# An antibody Fv against a Streptomyces STAS domain

The target is a STAS domain-containing protein from Streptomyces. Its site is mostly helical, with one stretch running from H34 to L47 and another from R74 to S80, and L105 nearby. Small alanines alternate there with charged side chains.

The binder is an antibody Fv. All structures and outcomes here come from computational prediction rather than measurement, so real binding may differ.

Target sequence: MPDPAPAPVTLDRPDPPGGIAVCRLTGEIDLDDHRAVAEAFARATALATTAVVVDCEGLAFCDSTLLNALLGLRREAAASGLRLVLAAPTGQLLRLLEISGVAGLLPAHPTLGRALESLRDGGPA

Starting Fv: VH: EVQLQESGPSLVKPSQTLSLTCSVTGDSITYGAWSWIRKFPGNKLEYMGYIEYTGLIYYHPSLKSRISITRDTSKNQYYLQLNSVTTEDTATYYCARLQNQYWGQGTSVTVSS VL: DIVLTQSPATLSVTPGDSVSLSCRASQSVFIYLHWYQQKSHESPRLLIKYASYSESGIPSRFSGSGSGTDFTLSINSVETEDFGMYFCQQSWEEPDTFGGGTKLEIK

Numbering is sequential along each chain, not by an antibody scheme. Binder residues carry VH or VL, and all others are the target's. Each variant is made from, and compared with, the running best, initially the starting Fv.

## VL Y50L + VL W92N

VL Y50, in CDR-L2, lies against A42, T45 and A46 and hydrogen-bonds to E76. VL W92, in CDR-L3, covers H34 and A38. With both replaced, the Fv is predicted to bind much more weakly, and no reliable pose emerges. Losing two broad aromatic surfaces probably costs too much packing, though their shares cannot be separated.

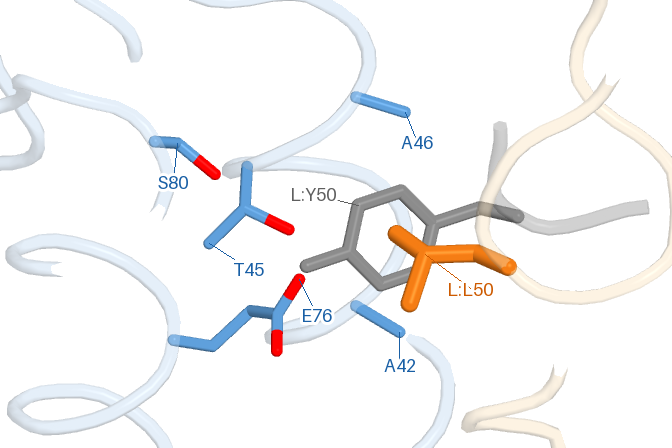
VL Y50L beside A42, T45, A46 and E76, with the old side chain gray, the new one orange and target residues blue. Each close-up shows one of several predicted models, with close polar atoms joined by dashes; the text goes by what most predictions agree on, which may be fewer bonds.

## VH Q99R

VH Q99, in CDR-H3, rests on A79 and S80. The arginine variant is predicted to bind more tightly and becomes the running best. The new side chain packs against E76 and A79 and forms a salt bridge with E76. That pairing apparently outweighs the cost of bringing a positive charge near R75.

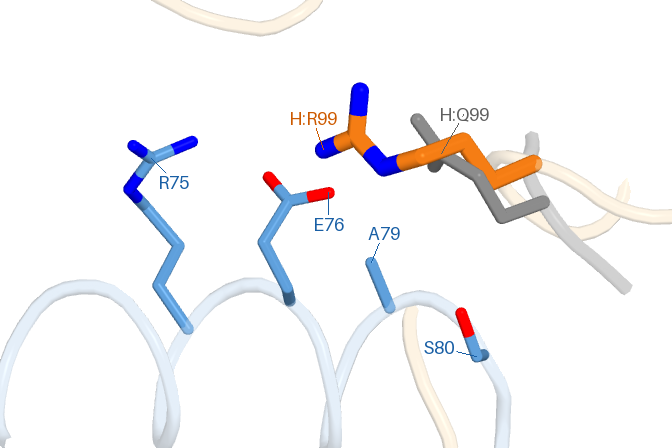
VH Q99R with target R75, E76, A79 and S80.

## VL K49P + VL Y53N

The framework residue VL K49 touches A46 and hydrogen-bonds to its backbone, while VL Y53 in CDR-L2 spreads over R43, A46 and L47. Binding is predicted to be far weaker, and the Fv cannot be placed with confidence. Proline cannot donate a hydrogen bond and may distort the framework, and asparagine offers little nonpolar surface. Either could be responsible.

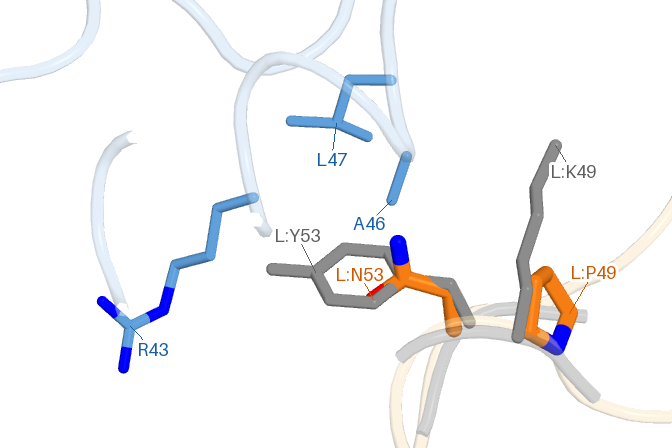
VL K49P + VL Y53N, laid onto the earlier design's pose, with R43, A46 and L47.

## VL Y32F

VL Y32, in CDR-L1, contacts A38, A42 and E76 and hydrogen-bonds to the backbone of A38. The variant is predicted to bind more weakly. Phenylalanine keeps all the packing but lacks the hydroxyl, so the lost hydrogen bond is the likely cause.

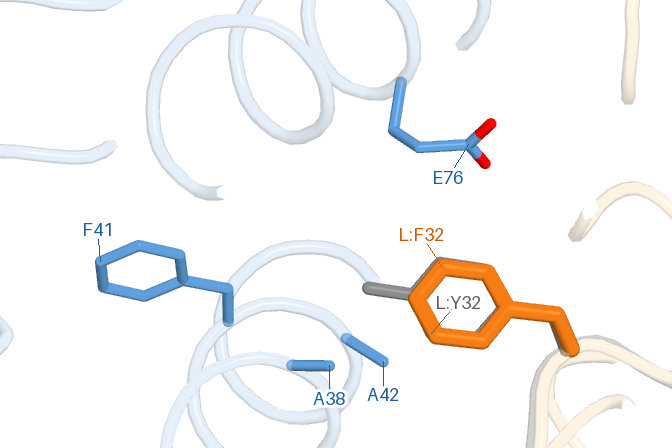
VL Y32F among target A38, F41, A42 and E76.

## VH A33M + VH L98G

VH A33, in CDR-H1, only grazes A78 and A79, and VH L98, in CDR-H3, sits against A79. The pair is predicted to bind more tightly and is carried forward. Methionine now covers both alanines, while glycine nearly withdraws from A79. VH R99 gains a backbone-to-backbone hydrogen bond with A79 and loses its packing on E76, and VH Y53 shifts from A78 to A125. Removing the leucine may make room for methionine and let CDR-H3 settle closer, but neither mutation is tested alone.

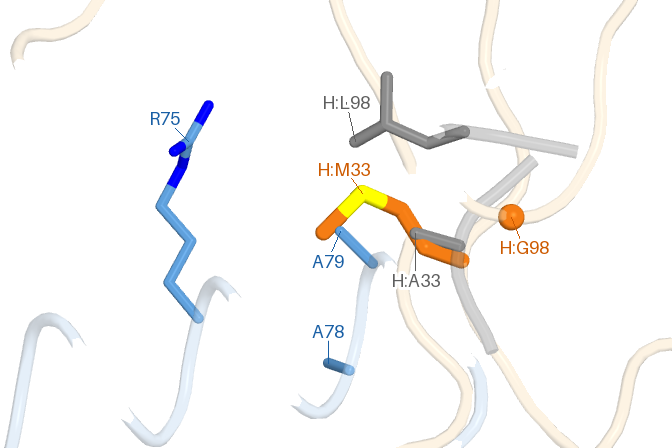
VH A33M + VH L98G near R75, A78 and A79.

## VH G32I + VL Y53L

VH G32, in CDR-H1, makes a backbone-to-backbone hydrogen bond with A125, and VL Y53 covers R43, A46 and L47. This variant is predicted to bind much more weakly and has no dependable pose. Leucine may be a poor substitute for the flat ring, or the β-branched isoleucine may strain CDR-H1.

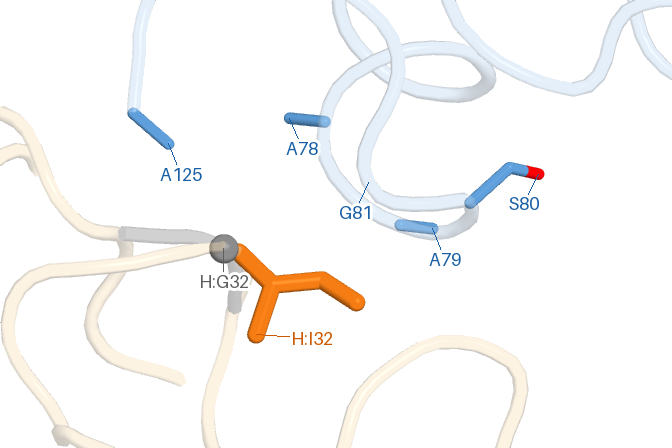
VH G32I with target A78, A79, S80, G81 and A125.

## VH G32K + VL F30W

Here the same glycine, bonded to A125, changes along with VL F30, which lies on H34 and R35 from CDR-L1. The Fv is predicted to bind more weakly. Lysine reaches G81, but the A125 bond is gone. Tryptophan keeps R35 and loses H34, and VL I31 loses contact with E39. The larger ring may fit this edge less well, although the lysine could also contribute.

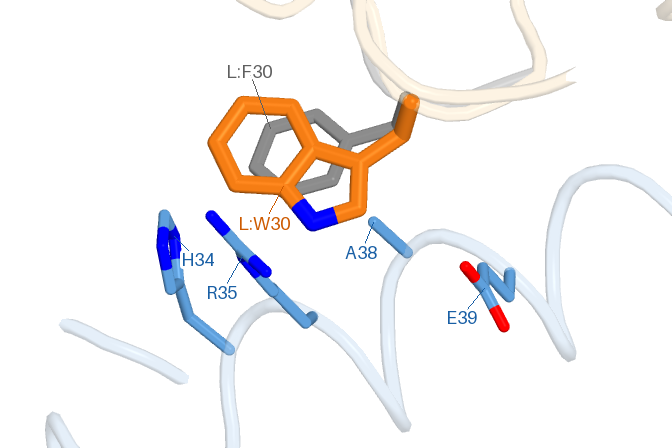
VL F30W beside H34, R35, A38 and E39.

## VL S91N

VL S91, in CDR-L3, hydrogen-bonds to E76 and, through its backbone, to R75. With asparagine, binding is predicted to be weaker. The E76 bond survives and the R75 bond does not. Farther away, VH Y31 leaves P124 and VH Y53 moves from A125 to A78. The bulkier amide may nudge the whole Fv out of position.

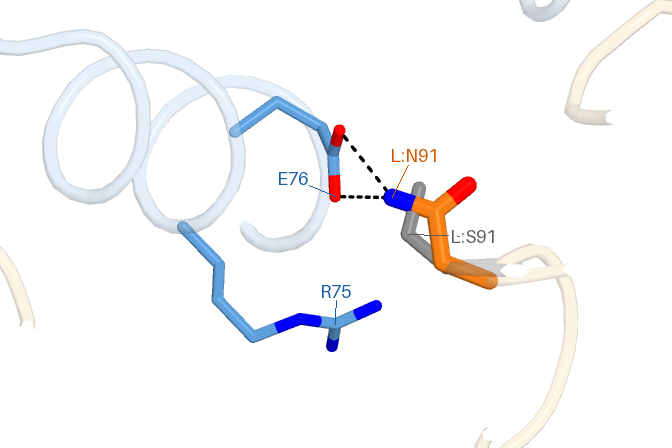
VL S91N with target R75 and E76.

## VH E52N

VH E52, in CDR-H2, forms a salt bridge with R74. This single mutation is predicted to make the Fv bind far more weakly. Asparagine, shorter and neutral, scarcely reaches R74, which suggests that the charge pair is a major anchor.

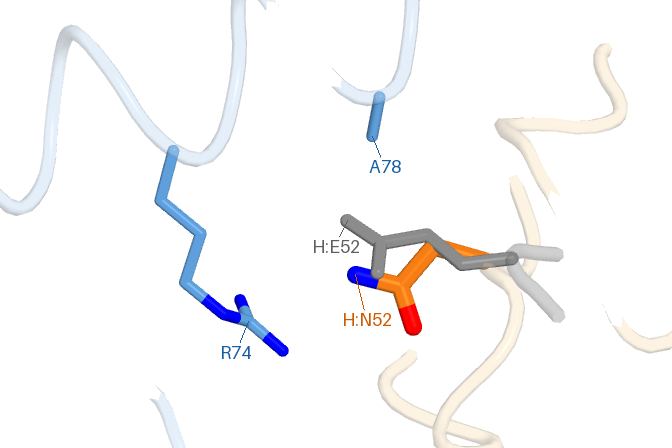
VH E52N near target R74 and A78.

## VL I31L + VL D96W

VL I31, in CDR-L1, touches E39 and A42, and VL D96, in CDR-L3, forms a salt bridge with R75. The variant is predicted to bind more tightly and takes over as the running best. Leucine adds R43 to the earlier contacts, and tryptophan lies against R75 and A79. VL Y32 gains a hydrogen bond to the A42 backbone, and the charge of VH R99 no longer sits close to R75.

The lost salt bridge may be affordable because VL E94 still pairs with R75, and an indole ring can pack well against arginine. The gain belongs to the two mutations jointly.

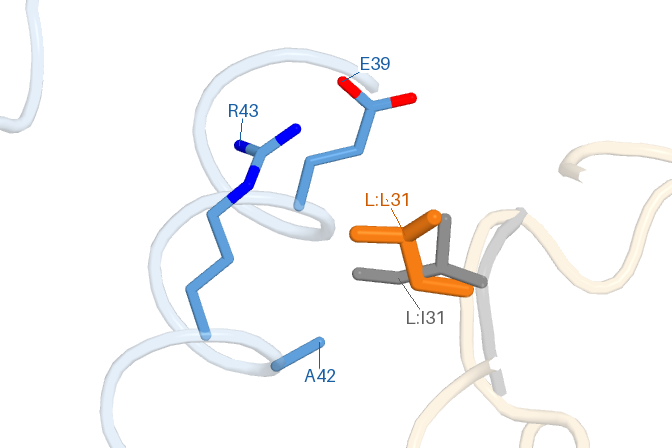
VL I31L with target E39, A42 and R43.

## VH R97T + VL F30D

VH R97, in CDR-H3, just brushes G81, while VL F30 now contacts H34, R35 and A38. Binding is predicted to be much weaker. Threonine makes no lasting contact, and aspartate gives up the ring's packing and puts a negative charge near E39. VL Y53 also loses R43, and VL W96 loses A79. Repulsion and lost packing are plausible causes, though VH R97 may also support its own loop.

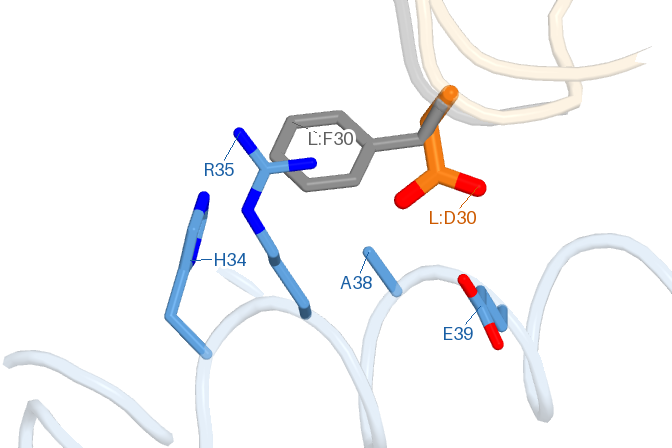
VL F30D beside H34, R35, A38 and E39.

## VH E52A + VH R99K

VH E52 pairs with R74. VH R99 pairs with E76, touches A79 and bonds to its backbone. The double mutant is predicted to bind far more weakly, with no trustworthy pose. As with VH E52N, removing the acid could be enough to explain this, so little is learned about lysine at VH 99.

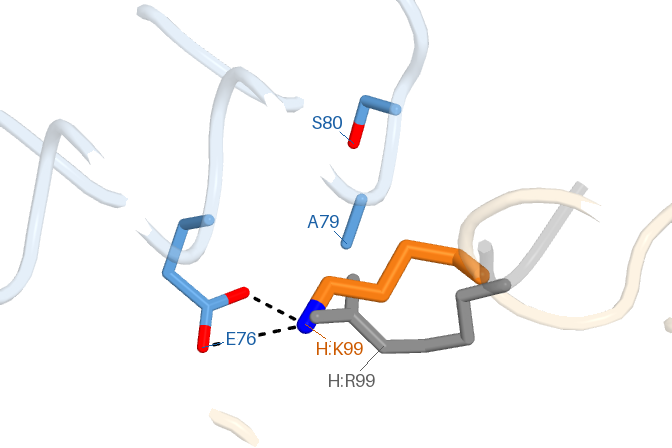
VH R99K with target E76, A79 and S80.

## VH G32L + VH Y50W

In the running best, VH G32 makes only glancing contact with A78, as VH Y50 in CDR-H2 does with R75. The variant is predicted to bind about as tightly and is not carried forward. Leucine meets G81, tryptophan meets R75, VH Y53 touches A78, and VL Y50 adds packing on E76 and a hydrogen bond to S80. The contacts do not explain the lack of gain. Glycine at VH 32 appears replaceable, at least in this pairing.

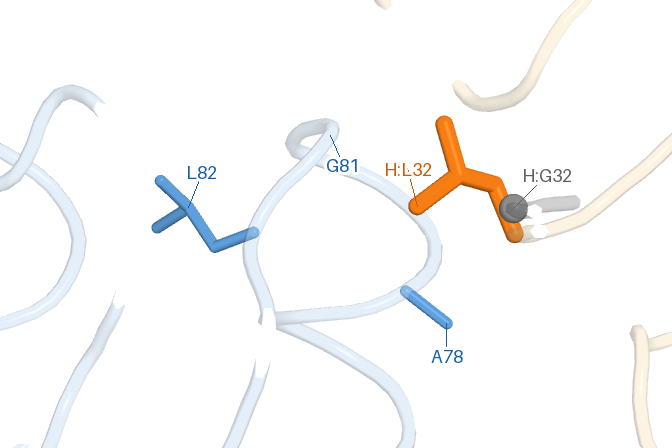
VH G32L near A78, G81 and L82.

## VH L56I

VH L56, in CDR-H2, rests against L105. Predicted binding is essentially unchanged, and the running best keeps leucine. Isoleucine makes the same contact, so this spot seems to accept either aliphatic shape.

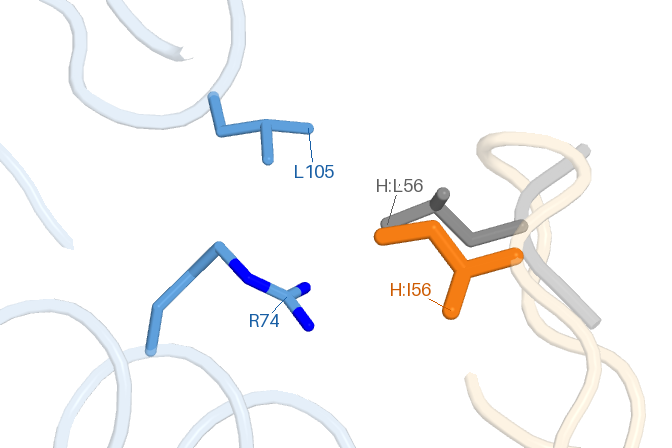
VH L56I with target R74 and L105.

## VL Y50W

VL Y50 lies across A42, T45 and A46 and hydrogen-bonds to E76. With tryptophan, the Fv is predicted to bind much more weakly, and its placement becomes uncertain. The indole may be too large and cannot put a hydroxyl in the same spot. Together with the earlier leucine variant, this suggests a specific need for tyrosine's shape and polar tip.

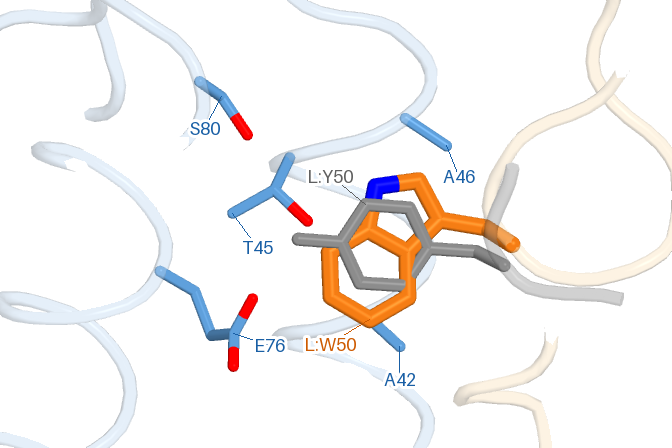
VL Y50W beside A42, T45, A46, E76 and S80.

## What the target asks of a binder

The best design carries VH A33M + VH L98G + VH Q99R + VL I31L + VL D96W. It is predicted to bind far more tightly than the starting Fv, with a confidently modelled interface.

Final Fv: VH: EVQLQESGPSLVKPSQTLSLTCSVTGDSITYGMWSWIRKFPGNKLEYMGYIEYTGLIYYHPSLKSRISITRDTSKNQYYLQLNSVTTEDTATYYCARGRNQYWGQGTSVTVSS VL: DIVLTQSPATLSVTPGDSVSLSCRASQSVFLYLHWYQQKSHESPRLLIKYASYSESGIPSRFSGSGSGTDFTLSINSVETEDFGMYFCQQSWEEPWTFGGGTKLEIK

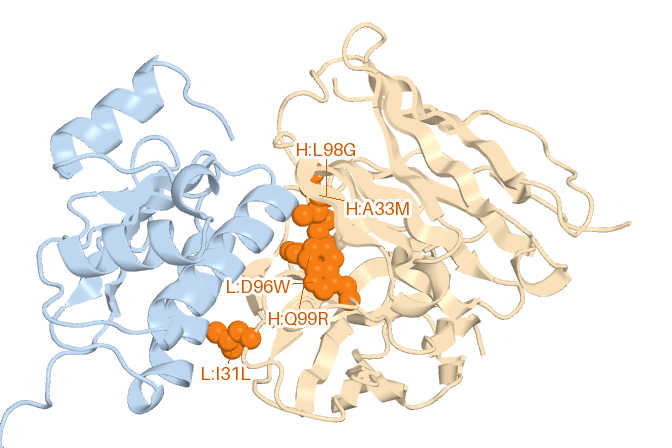
The whole final complex, with the target pale blue, the binder pale orange and side chains that differ from the start as orange spheres.

The predictions favor matched charges along R74 to E76: glutamate at VH 52 for R74 and arginine at VH 99 for E76. R75 keeps one acidic partner, VL E94, and accepts tryptophan at VL 96, introduced together with leucine at VL 31. Next to these, A78 and A79 suit nonpolar cover from methionine at VH 33, paired with glycine at VH 98. Leucine or isoleucine at VH 56 serves for L105.

Along H34 to L47, the predictions favor aromatic VL side chains. The clearest cases are the tyrosines at VL 32 and VL 50, which combine packing with hydrogen bonds. VL F30, VL Y53 and VL W92 also look worth keeping, though they change only alongside other mutations. Serine is preferred to asparagine at VL 91.

The changes to avoid are neutralizing VH 52, removing the VL 32 hydroxyl, enlarging VL 50 and, less certainly, placing an acid near E39 or a proline at VL 49.